User: Which surface of UPF0147 protein PF0239, from Pyrococcus furiosus, does this antibody Fv cover?

Target sequence: MIVEVVVMTNIEERINQIIQVLREQVVQDTAVPRNIRRAAEQAIEALQNKEKEPAVRAADAIAILEEISEDPNMPLHTRTIIWEVLGALEQIK

Starting design: VH: QVQLVQSGAEVKKPGASVKVSCKAFGYILTSSFIHWVRQAPGQGLEWVGWIGHFFGFTNYAQKFQGRVTMTRDTSISTAYMELSRLRSDDTAVYYCARLVLSGFYFDIWGQGTMVTVSS VL: DIQMTQSPSSVSASVGDRVTIACRASESINKYLNWYQQRPGKAPQLLIYAADNLQSGVPSRFSGSGSGTDFTLTINSLQPEDFATYYCQQSHDLPLTFGGGTKLEIK

The predicted pose of the binder on its target:
Amino acid sequence: MIVEVVVMTNIEERINQIIQVLREQVVQDTAVPRNIRRAAEQAIEALQNKEKEPAVRAADAIAILEEISEDPNMPLHTRTIIWEVLGALEQIK
Amino acid sequence: QVQLVQSGAEVKKPGASVKVSCKAFGYILTSSFIHWVRQAPGQGLEWVGWIGHFFGFTNYAQKFQGRVTMTRDTSISTAYMELSRLRSDDTAVYYCARLVLSGFYFDIWGQGTMVTVSS
Amino acid sequence: DIQMTQSPSSVSASVGDRVTIACRASESINKYLNWYQQRPGKAPQLLIYAADNLQSGVPSRFSGSGSGTDFTLTINSLQPEDFATYYCQQSHDLPLTFGGGTKLEIK
Repeated sequence: MIVEVVVMTNIEERINQIIQVLREQVVQDTAVPRNIRRAAEQAIEALQNKEKEPAVRAADAIAILEEISEDPNMPLHTRTIIWEVLGALEQIK
Repeated sequence: QVQLVQSGAEVKKPGASVKVSCKAFGYILTSSFIHWVRQAPGQGLEWVGWIGHFFGFTNYAQKFQGRVTMTRDTSISTAYMELSRLRSDDTAVYYCARLVLSGFYFDIWGQGTMVTVSS
Repeated sequence: DIQMTQSPSSVSASVGDRVTIACRASESINKYLNWYQQRPGKAPQLLIYAADNLQSGVPSRFSGSGSGTDFTLTINSLQPEDFATYYCQQSHDLPLTFGGGTKLEIK
């Protein structure tokens, strides 16, 4: 019981950390093109959908972010943030 | 004021592993990407890989996949590179370097760590 | 992977000379090209980022130019401290790759 609650909390904390990075580094950066900022918002919404298991939320967010990850208009600094976020999402099972 | 200080030189035999440390002073390690670059004696620079700023996720050059592990301990502002199954052609100076995201360049380099692999 | 080709591999010059070093990318890297100086026994130091931006504290005798695939580093009026090895490095895509280096020696 307590161990299971701690494990669930750690996964949700990891998801919240990912959400915070996307919000602070992509959504709030007005130098980032609007389509990329919108994709980050959609990924955040997918990650917050408590009706789904964490692994499903992560898979949905990955699909959204991978679609824009090769966008030639994405600034290089934003691309490296997205790559790190994608890597972190893939570790949520 | 801002600097990267690396661990000292190492002499290793083929098949061994080496772990090089890189301690950051004057800034928070989680605010920068740390990259590792090596230079064999008399040769040019070769990118080894990086460890991510936000989550510690890693990306390695293909030739090092499976032999290199990059980690960090943010509580002591230190990044690490471990290279296993050493061979003589791994003899090189290994540098850690801070990446500046906005321009994607290395503005601060550690002093380098000589790793010598000899039988 | 993006291959970076530097030329010449070495050059001999005198104090006061003007030297130009070339760097060519195997595909377009826009302006994502950096230049580093490495003195013997020392770590590399950044000179120029994004093809033509001089790093703070670097003397104005250094300049960079180019975009796409062809880039140059120019050193006007060489000083004794400029005898070193110079590397270009692309920052367009991973893996990051360096040119082979250009060793600048005193004539």

Reply: It covers a mostly helical face, formed by target residues from Gln17 to Gln25 and from Leu76 to Ala88. Heavy-chain CDR-H2 lies over a largely nonpolar patch and hydrogen-bonds through the backbone to target Glu84. CDR-H3 meets target Leu76, His77 and Thr80, while light-chain CDR-L3 reaches target Trp83. Numbering is sequential along each chain. All structures and shifts in binding here are predictions, not measurements.

User: Heavy-chain Phe55 rests against target Gln17, Ile18, Val21, Glu84, Val85 and Ala88, and light-chain His92 grazes target Leu76 and Arg79. Tag the variant with heavy-chain Phe55Tyr and light-chain His92Trp as better, worse or a tie.

Reply: Far worse, by prediction, so the starting design remains the current lead. The variant cannot be placed reliably on the target. Burying a hydroxyl in that patch may be costly, though the bulky tryptophan could also contribute.

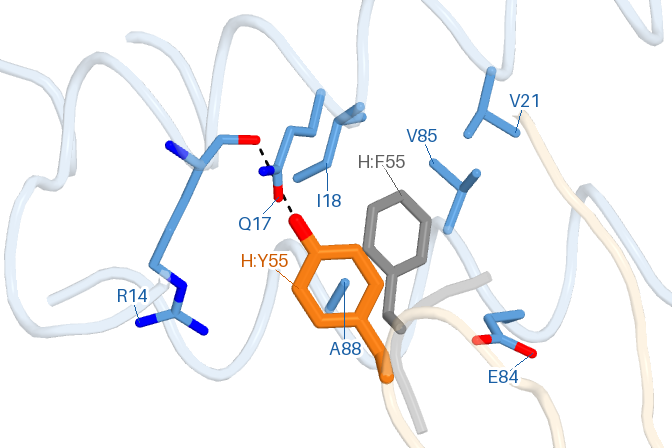
Heavy-chain Phe55Tyr, with the old side chain gray, the new one orange, and target residues including Ile18, Val21 and Val85 blue. In every panel, a dashed line is a polar contact in that particular model; a bond that most other predictions lack is treated as absent in the text.

User: Heavy-chain Gly56 has a backbone hydrogen bond to target Glu84, heavy-chain Phe57 contacts target Glu84 and Gly87, and heavy-chain Phe104 covers target Leu76 and Thr80. Can Gly56His, Phe57Tyr and Phe104His together be regarded as beneficial?

Reply: No, they are predicted to be highly detrimental, and no dependable complex emerges. The loop may lack room for a side chain in place of glycine, but the three effects cannot be separated.

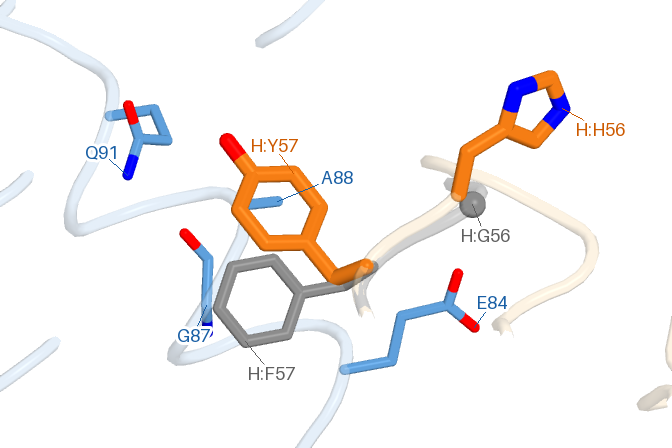
Heavy-chain Gly56His and Phe57Tyr beside target Glu84, Gly87, Ala88 and Gln91.

User: Predict how heavy-chain Phe55Leu alone, replacing the ring over target Ile18 and Val21, affects complex formation.

Reply: Complex formation is predicted to be strongly disfavoured, with no trustworthy binding geometry. Leucine is still hydrophobic, so the patch probably needs the size and flat shape of the ring as well.

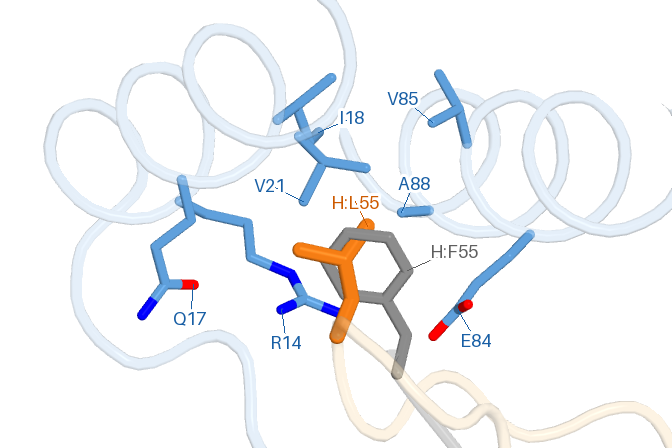
Heavy-chain Phe55Leu among target Ile18, Val21, Val85 and Ala88.

User: Heavy-chain Leu101 leans on target His77, and light-chain Gln55 has no lasting target contact. How would heavy-chain Leu101Pro with light-chain Gln55Glu change engagement?

Reply: The pair greatly weakens predicted engagement and leaves the contacts unresolved. Proline may distort CDR-H3 by constraining its backbone, although an indirect effect of the glutamate is possible.

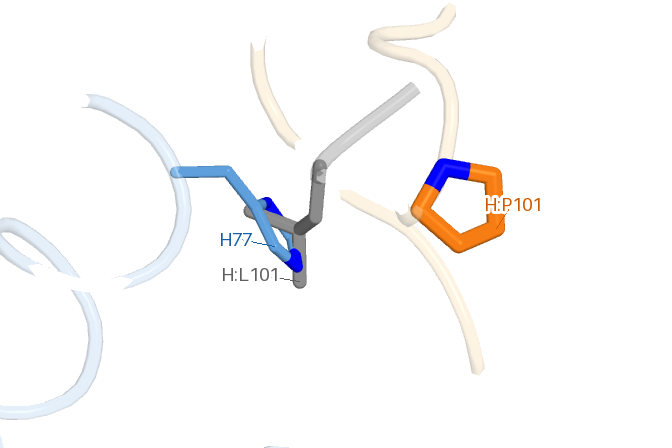
Heavy-chain Leu101Pro near target His77, with the old binder laid onto the new pose.

User: Heavy-chain Phe33 only brushes target Glu84, and heavy-chain Phe104 sits on target Leu76 and Thr80. Is Phe33Tyr with Phe104Tyr better, worse or a tie?

Reply: Better, by prediction, and it becomes the current lead. Heavy-chain Tyr33 contacts target Thr80 and Glu84, hydrogen-bonding to the latter. Heavy-chain Tyr104 keeps the old contacts, adds target His77 and hydrogen-bonds to target Thr80, which heavy-chain Leu101 now also reaches. The likely benefit is that each hydroxyl finds a partner while the ring is retained, but the share of each is unknown.

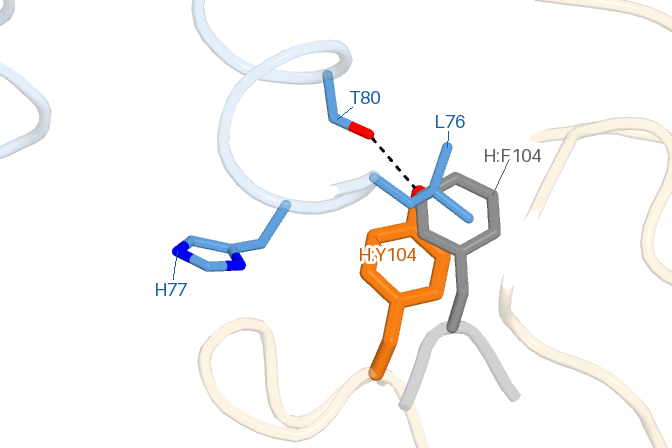
Heavy-chain Phe104Tyr with target Leu76, His77 and Thr80.

User: In this lead, heavy-chain Phe57 lies along target Glu84, Gly87, Ala88 and Gln91. Can Phe57Lys be regarded as beneficial?

Reply: No, it is predicted to be about neutral and is not kept. Lysine contacts target Trp83, Glu84 and Gly87 and preserves the backbone hydrogen bond to Glu84. Heavy-chain Trp50 gains contact with target Trp83 as light-chain Leu94 loses it. Lysine's long carbon chain may stand in adequately for the ring.

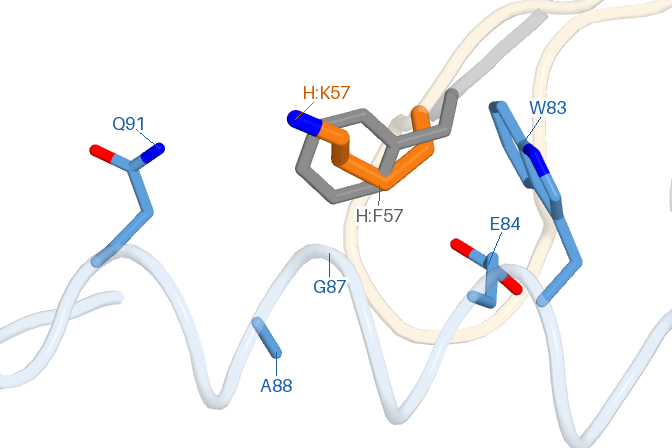
Heavy-chain Phe57Lys alongside target Trp83, Glu84, Gly87, Ala88 and Gln91.

User: Light-chain Leu94 touches target Leu76 and Trp83. Predict the effect of Leu94Glu on complex formation.

Reply: Complex formation is predicted to be favoured, making this the current lead. Glutamate retains the contact with target Leu76, and light-chain His92 gains a backbone hydrogen bond to target Arg79, although heavy-chain Phe54 and Gly56 lose theirs to target Glu84. A negative charge may suit the neighbourhood of that arginine, but no salt bridge appears and the contacts do not fully explain the gain.

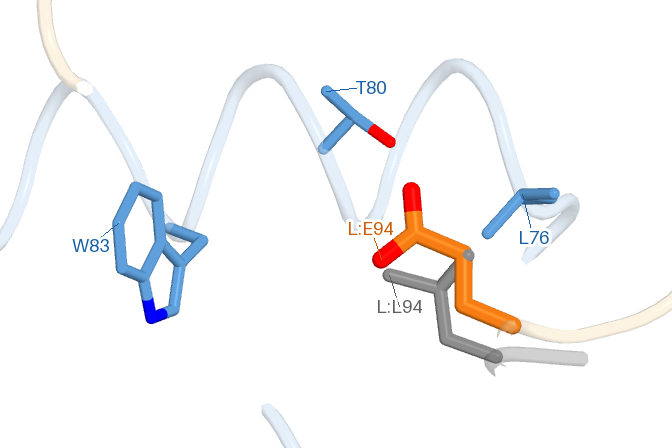
Light-chain Leu94Glu near target Leu76, Thr80 and Trp83.

User: Light-chain Tyr32 skims target Pro75, and light-chain His92 has that bond to target Arg79. How would Tyr32Leu with His92Trp alter engagement?

Reply: They weaken predicted engagement and are dropped. Leucine makes no persistent contact, and tryptophan only grazes target Pro72, Leu76 and Arg79, without the hydrogen bond. These losses may outweigh the backbone bonds that CDR-H2 regains with target Glu84, and either change could be responsible.

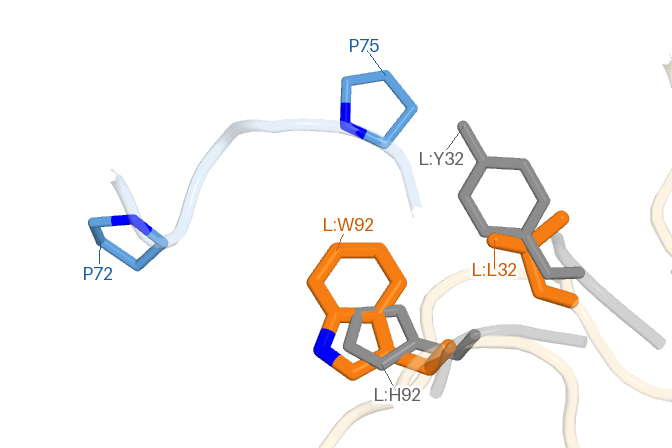
Light-chain Tyr32Leu and His92Trp with target Pro72 and Pro75.

User: Light-chain Glu94 rests on target Leu76. Tag the Glu94Tyr variant as better, worse or a tie.

Reply: Worse, by prediction, so glutamate stays. Tyrosine contacts target Leu76 and Trp83 and hydrogen-bonds to target Thr80, while light-chain His92 loses its bond to target Arg79. That loss or the missing charge may matter more than the added contacts.

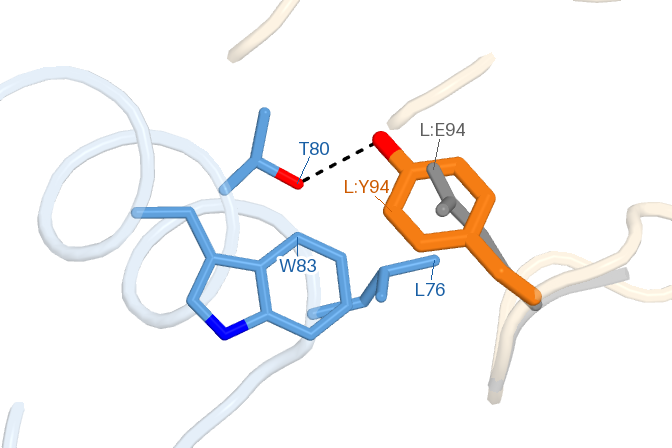
Light-chain Glu94Tyr beside target Leu76, Thr80 and Trp83.

User: Heavy-chain Thr58 just reaches target Trp83, while heavy-chain Tyr104 contacts target Leu76 and His77 and hydrogen-bonds to target Thr80. Can Thr58Phe with Tyr104Asn be considered beneficial?

Reply: No, the pair is predicted to be severely detrimental, and its placement is uncertain. Asparagine is probably too short to replace both the ring and its hydroxyl, though the new phenylalanine might also crowd CDR-H2.

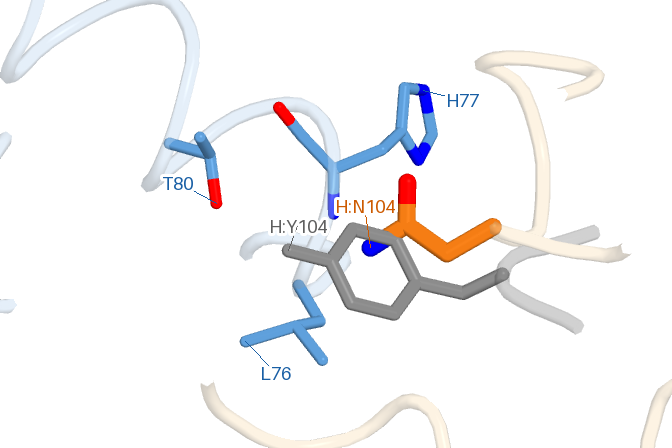
Heavy-chain Tyr104Asn with target Leu76, His77 and Thr80.

User: Heavy-chain His53 has only marginal contact with target Glu84. What is the prediction for His53Lys?

Reply: Complex formation is predicted to be slightly favoured, and this becomes the current lead. Lysine's own contact is just as marginal, but heavy-chain Phe54 and Gly56 recover their backbone bonds to target Glu84, while heavy-chain Trp50 loses contact with it. The small gain may reflect a better-seated loop or a positive charge near the carboxylate.

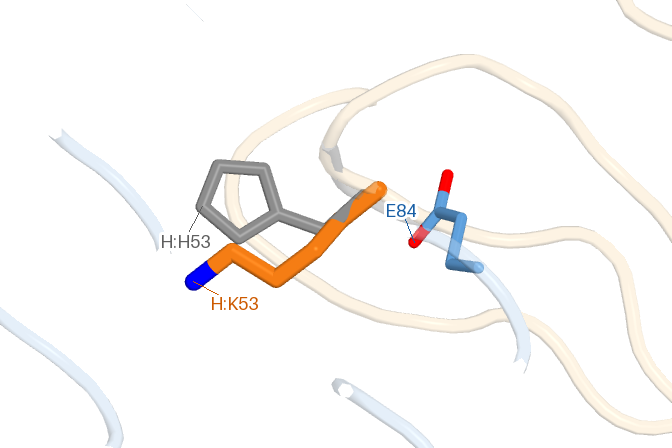
Heavy-chain His53Lys near target Glu84.

User: Heavy-chain Phe54 lies against target Val21, Gln25 and Glu84. How would Phe54Arg change engagement?

Reply: It sharply weakens predicted engagement. Arginine contacts target Gln17 instead, and both it and heavy-chain Phe55 lack the former backbone bonds to target Glu84, although heavy-chain Lys53 gains bonds to target Gln25 and Glu84. A flexible, charged side chain seems a poor substitute for a ring covering valine.

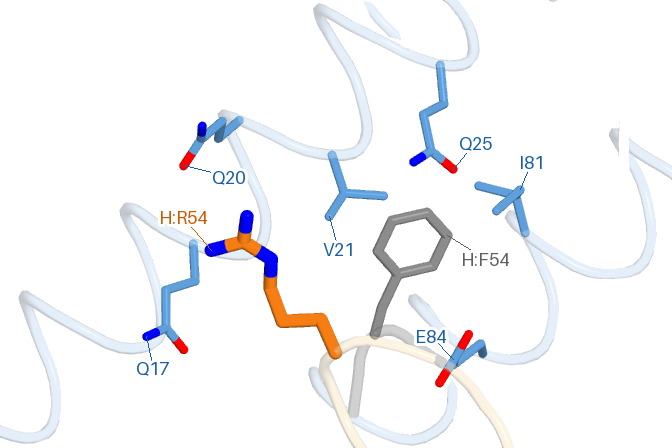
Heavy-chain Phe54Arg among target Gln17, Val21, Gln25 and Glu84.

User: Heavy-chain Gly52 makes only glancing contact with target Glu84. Is Gly52His better, worse or a tie?

Reply: Far worse, by prediction, with no reliable bound arrangement. So faint a contact does not explain this. The loop probably needs glycine's small size or backbone freedom.

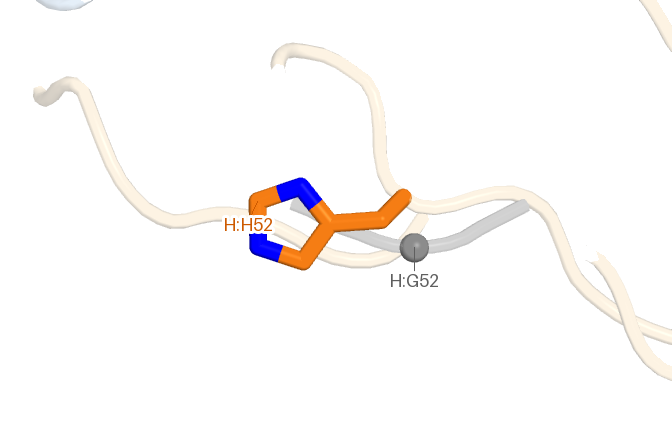
Heavy-chain Gly52His, with the old binder laid onto the new pose and no target residue close enough to draw.

User: Heavy-chain Phe55 still covers the patch around target Ile18 and Val21, and heavy-chain Phe57 meets target Gly87, Ala88 and Gln91. Can Phe55Thr with Phe57Ile be regarded as beneficial?

Reply: No, the predicted harm is large, and the Fv has no well-defined position. Small, polar threonine is the likelier cause, since leucine alone at that site is already very damaging in the predictions.

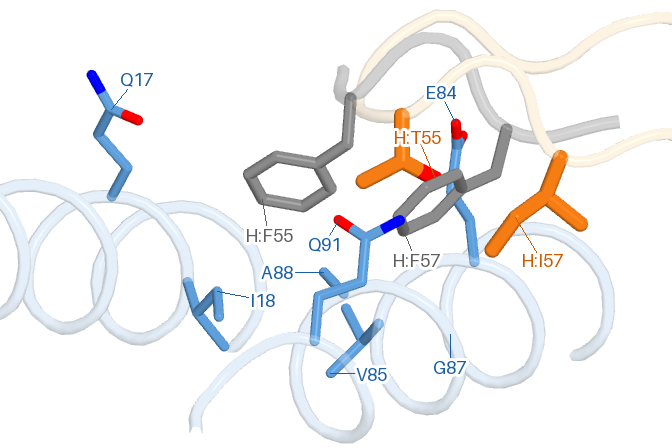
Heavy-chain Phe55Thr and Phe57Ile with target Ile18, Glu84, Gly87 and Ala88.

User: Heavy-chain Thr58 sits at the fringe of target Trp83. Predict the effect of Thr58Val.

Reply: It is predicted to leave complex formation essentially unaffected, so threonine stays. Valine grazes the same residue, with minor contact shifts elsewhere. The two side chains have similar shapes, which suggests the hydroxyl matters little.

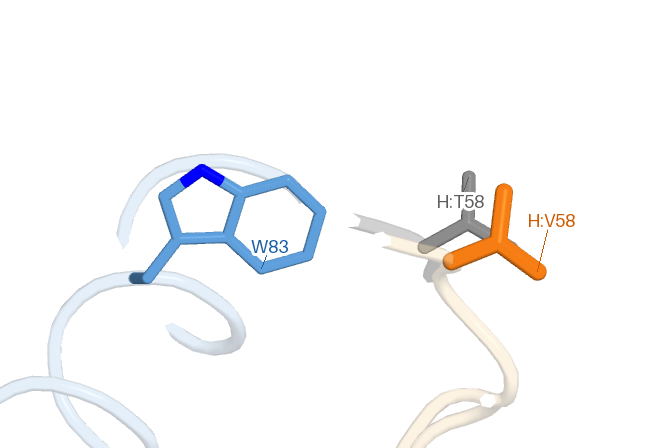
Heavy-chain Thr58Val beside target Trp83.

User: Heavy-chain Lys53 only skims target Glu84. How would Lys53Ser affect engagement?

Reply: It weakens predicted engagement, so lysine stays. Serine gains a backbone bond to target Glu84, but heavy-chain Phe54 no longer presses against that residue, and heavy-chain Trp50 and Asn59 lose their hold on target Trp83. Lysine's length or charge may help indirectly.

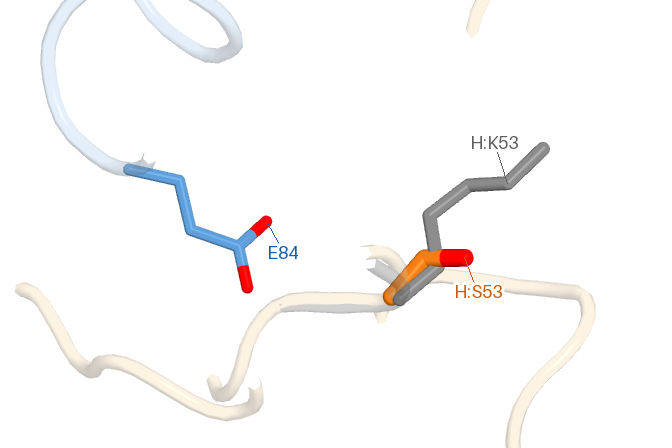
Heavy-chain Lys53Ser near target Glu84.

User: Heavy-chain Phe57 contacts target Gly87, Ala88 and Gln91, heavy-chain Ser102 brushes target His77, and light-chain His92 grazes target Leu76. Tag heavy-chain Phe57Ile and Ser102Arg with light-chain His92Asn as better, worse or a tie.

Reply: Far better, by prediction, and all three enter the current lead. Heavy-chain Arg102 forms a salt bridge with target Asp29 and both lies against and hydrogen-bonds to target His77. Heavy-chain Ile57 contacts target Glu84, Gly87 and Ala88, while light-chain Asn92 remains peripheral. Arginine's reach to an acidic loop residue is a plausible explanation, but no variant isolates it.

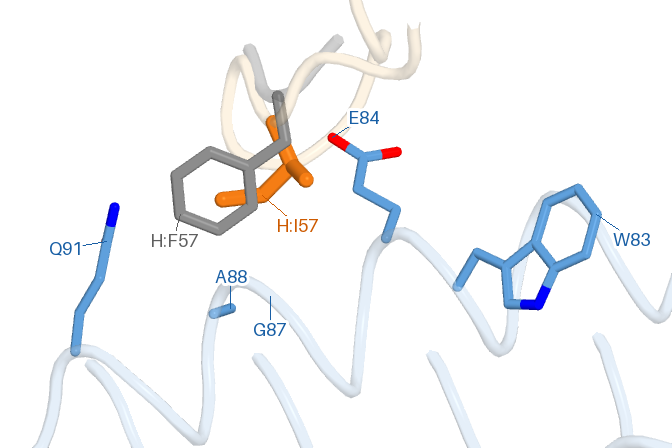
Heavy-chain Phe57Ile alongside target Glu84, Gly87, Ala88 and Gln91.

User: Heavy-chain Phe55 now spans target Arg14, Gln17, Ile18, Val21, Glu84 and Ala88, heavy-chain Asn59 just reaches target Trp83, and heavy-chain Arg102 holds target Asp29 and His77. Can Phe55His, Asn59Gln and Arg102Asn together be considered beneficial?

Reply: No, they are predicted to be highly detrimental. Histidine gives up the patch for a backbone bond to target Gln91, and asparagine has no stable contact, although glutamine settles against target Trp83. Losing both the nonpolar anchor and the salt bridge probably accounts for it, in unknown proportions.

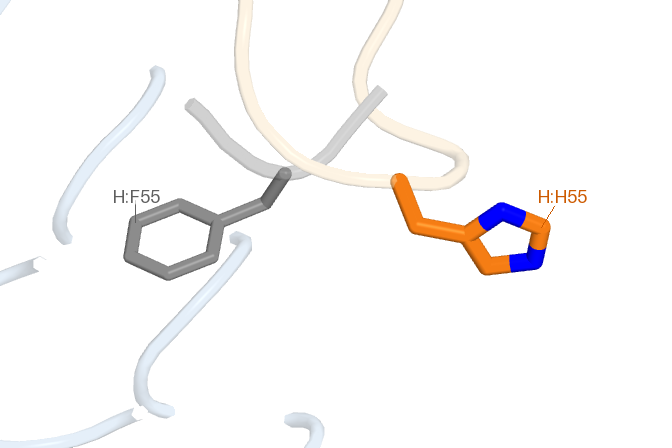
Heavy-chain Phe55His, with the old binder laid onto the new pose and no target residue near enough to show.

User: Which design ranks best overall?

Reply: The current lead, whose sequence is: VH: QVQLVQSGAEVKKPGASVKVSCKAFGYILTSSYIHWVRQAPGQGLEWVGWIGKFFGITNYAQKFQGRVTMTRDTSISTAYMELSRLRSDDTAVYYCARLVLRGYYFDIWGQGTMVTVSS VL: DIQMTQSPSSVSASVGDRVTIACRASESINKYLNWYQQRPGKAPQLLIYAADNLQSGVPSRFSGSGSGTDFTLTINSLQPEDFATYYCQQSNDEPLTFGGGTKLEIK

It carries heavy-chain Phe33Tyr, His53Lys, Phe57Ile, Ser102Arg and Phe104Tyr, plus light-chain His92Asn and Leu94Glu. Its predicted binding is far better than the starting design's, and its interface is modelled with confidence.

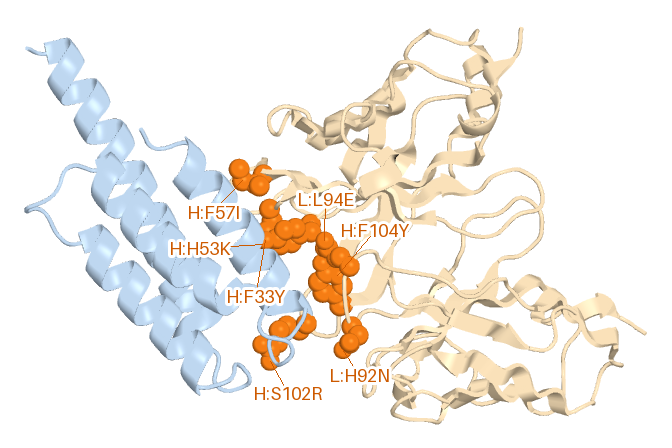
The whole final complex, with the target pale blue, the binder pale orange and side chains that differ from the start as orange spheres.

User: What does this target want from a binder?

Reply: The predictions favour phenylalanines at heavy-chain 54 and 55, covering the patch around target Ile18 and Val21, in a loop whose backbone can hydrogen-bond to target Glu84. That loop appears to need glycine at heavy-chain 52, and possibly 56, and modestly prefers lysine at heavy-chain 53.

Nearby, they favour side chains that combine close contact with a polar bond: tyrosines at heavy-chain 33 and 104 for target Glu84 and Thr80, and arginine at heavy-chain 102 for target Asp29 and His77. The evidence for these comes from combined changes. Leucine at heavy-chain 101 and glutamate at light-chain 94 complete the interface, while heavy-chain 57 and 58 allow some variation.

The predictions argue against smaller, more polar or charged replacements for the two anchoring phenylalanines, and against bulk at heavy-chain 52. Less certainly, they disfavour proline at heavy-chain 101, smaller polar residues at heavy-chain 104 and tryptophan at light-chain 92.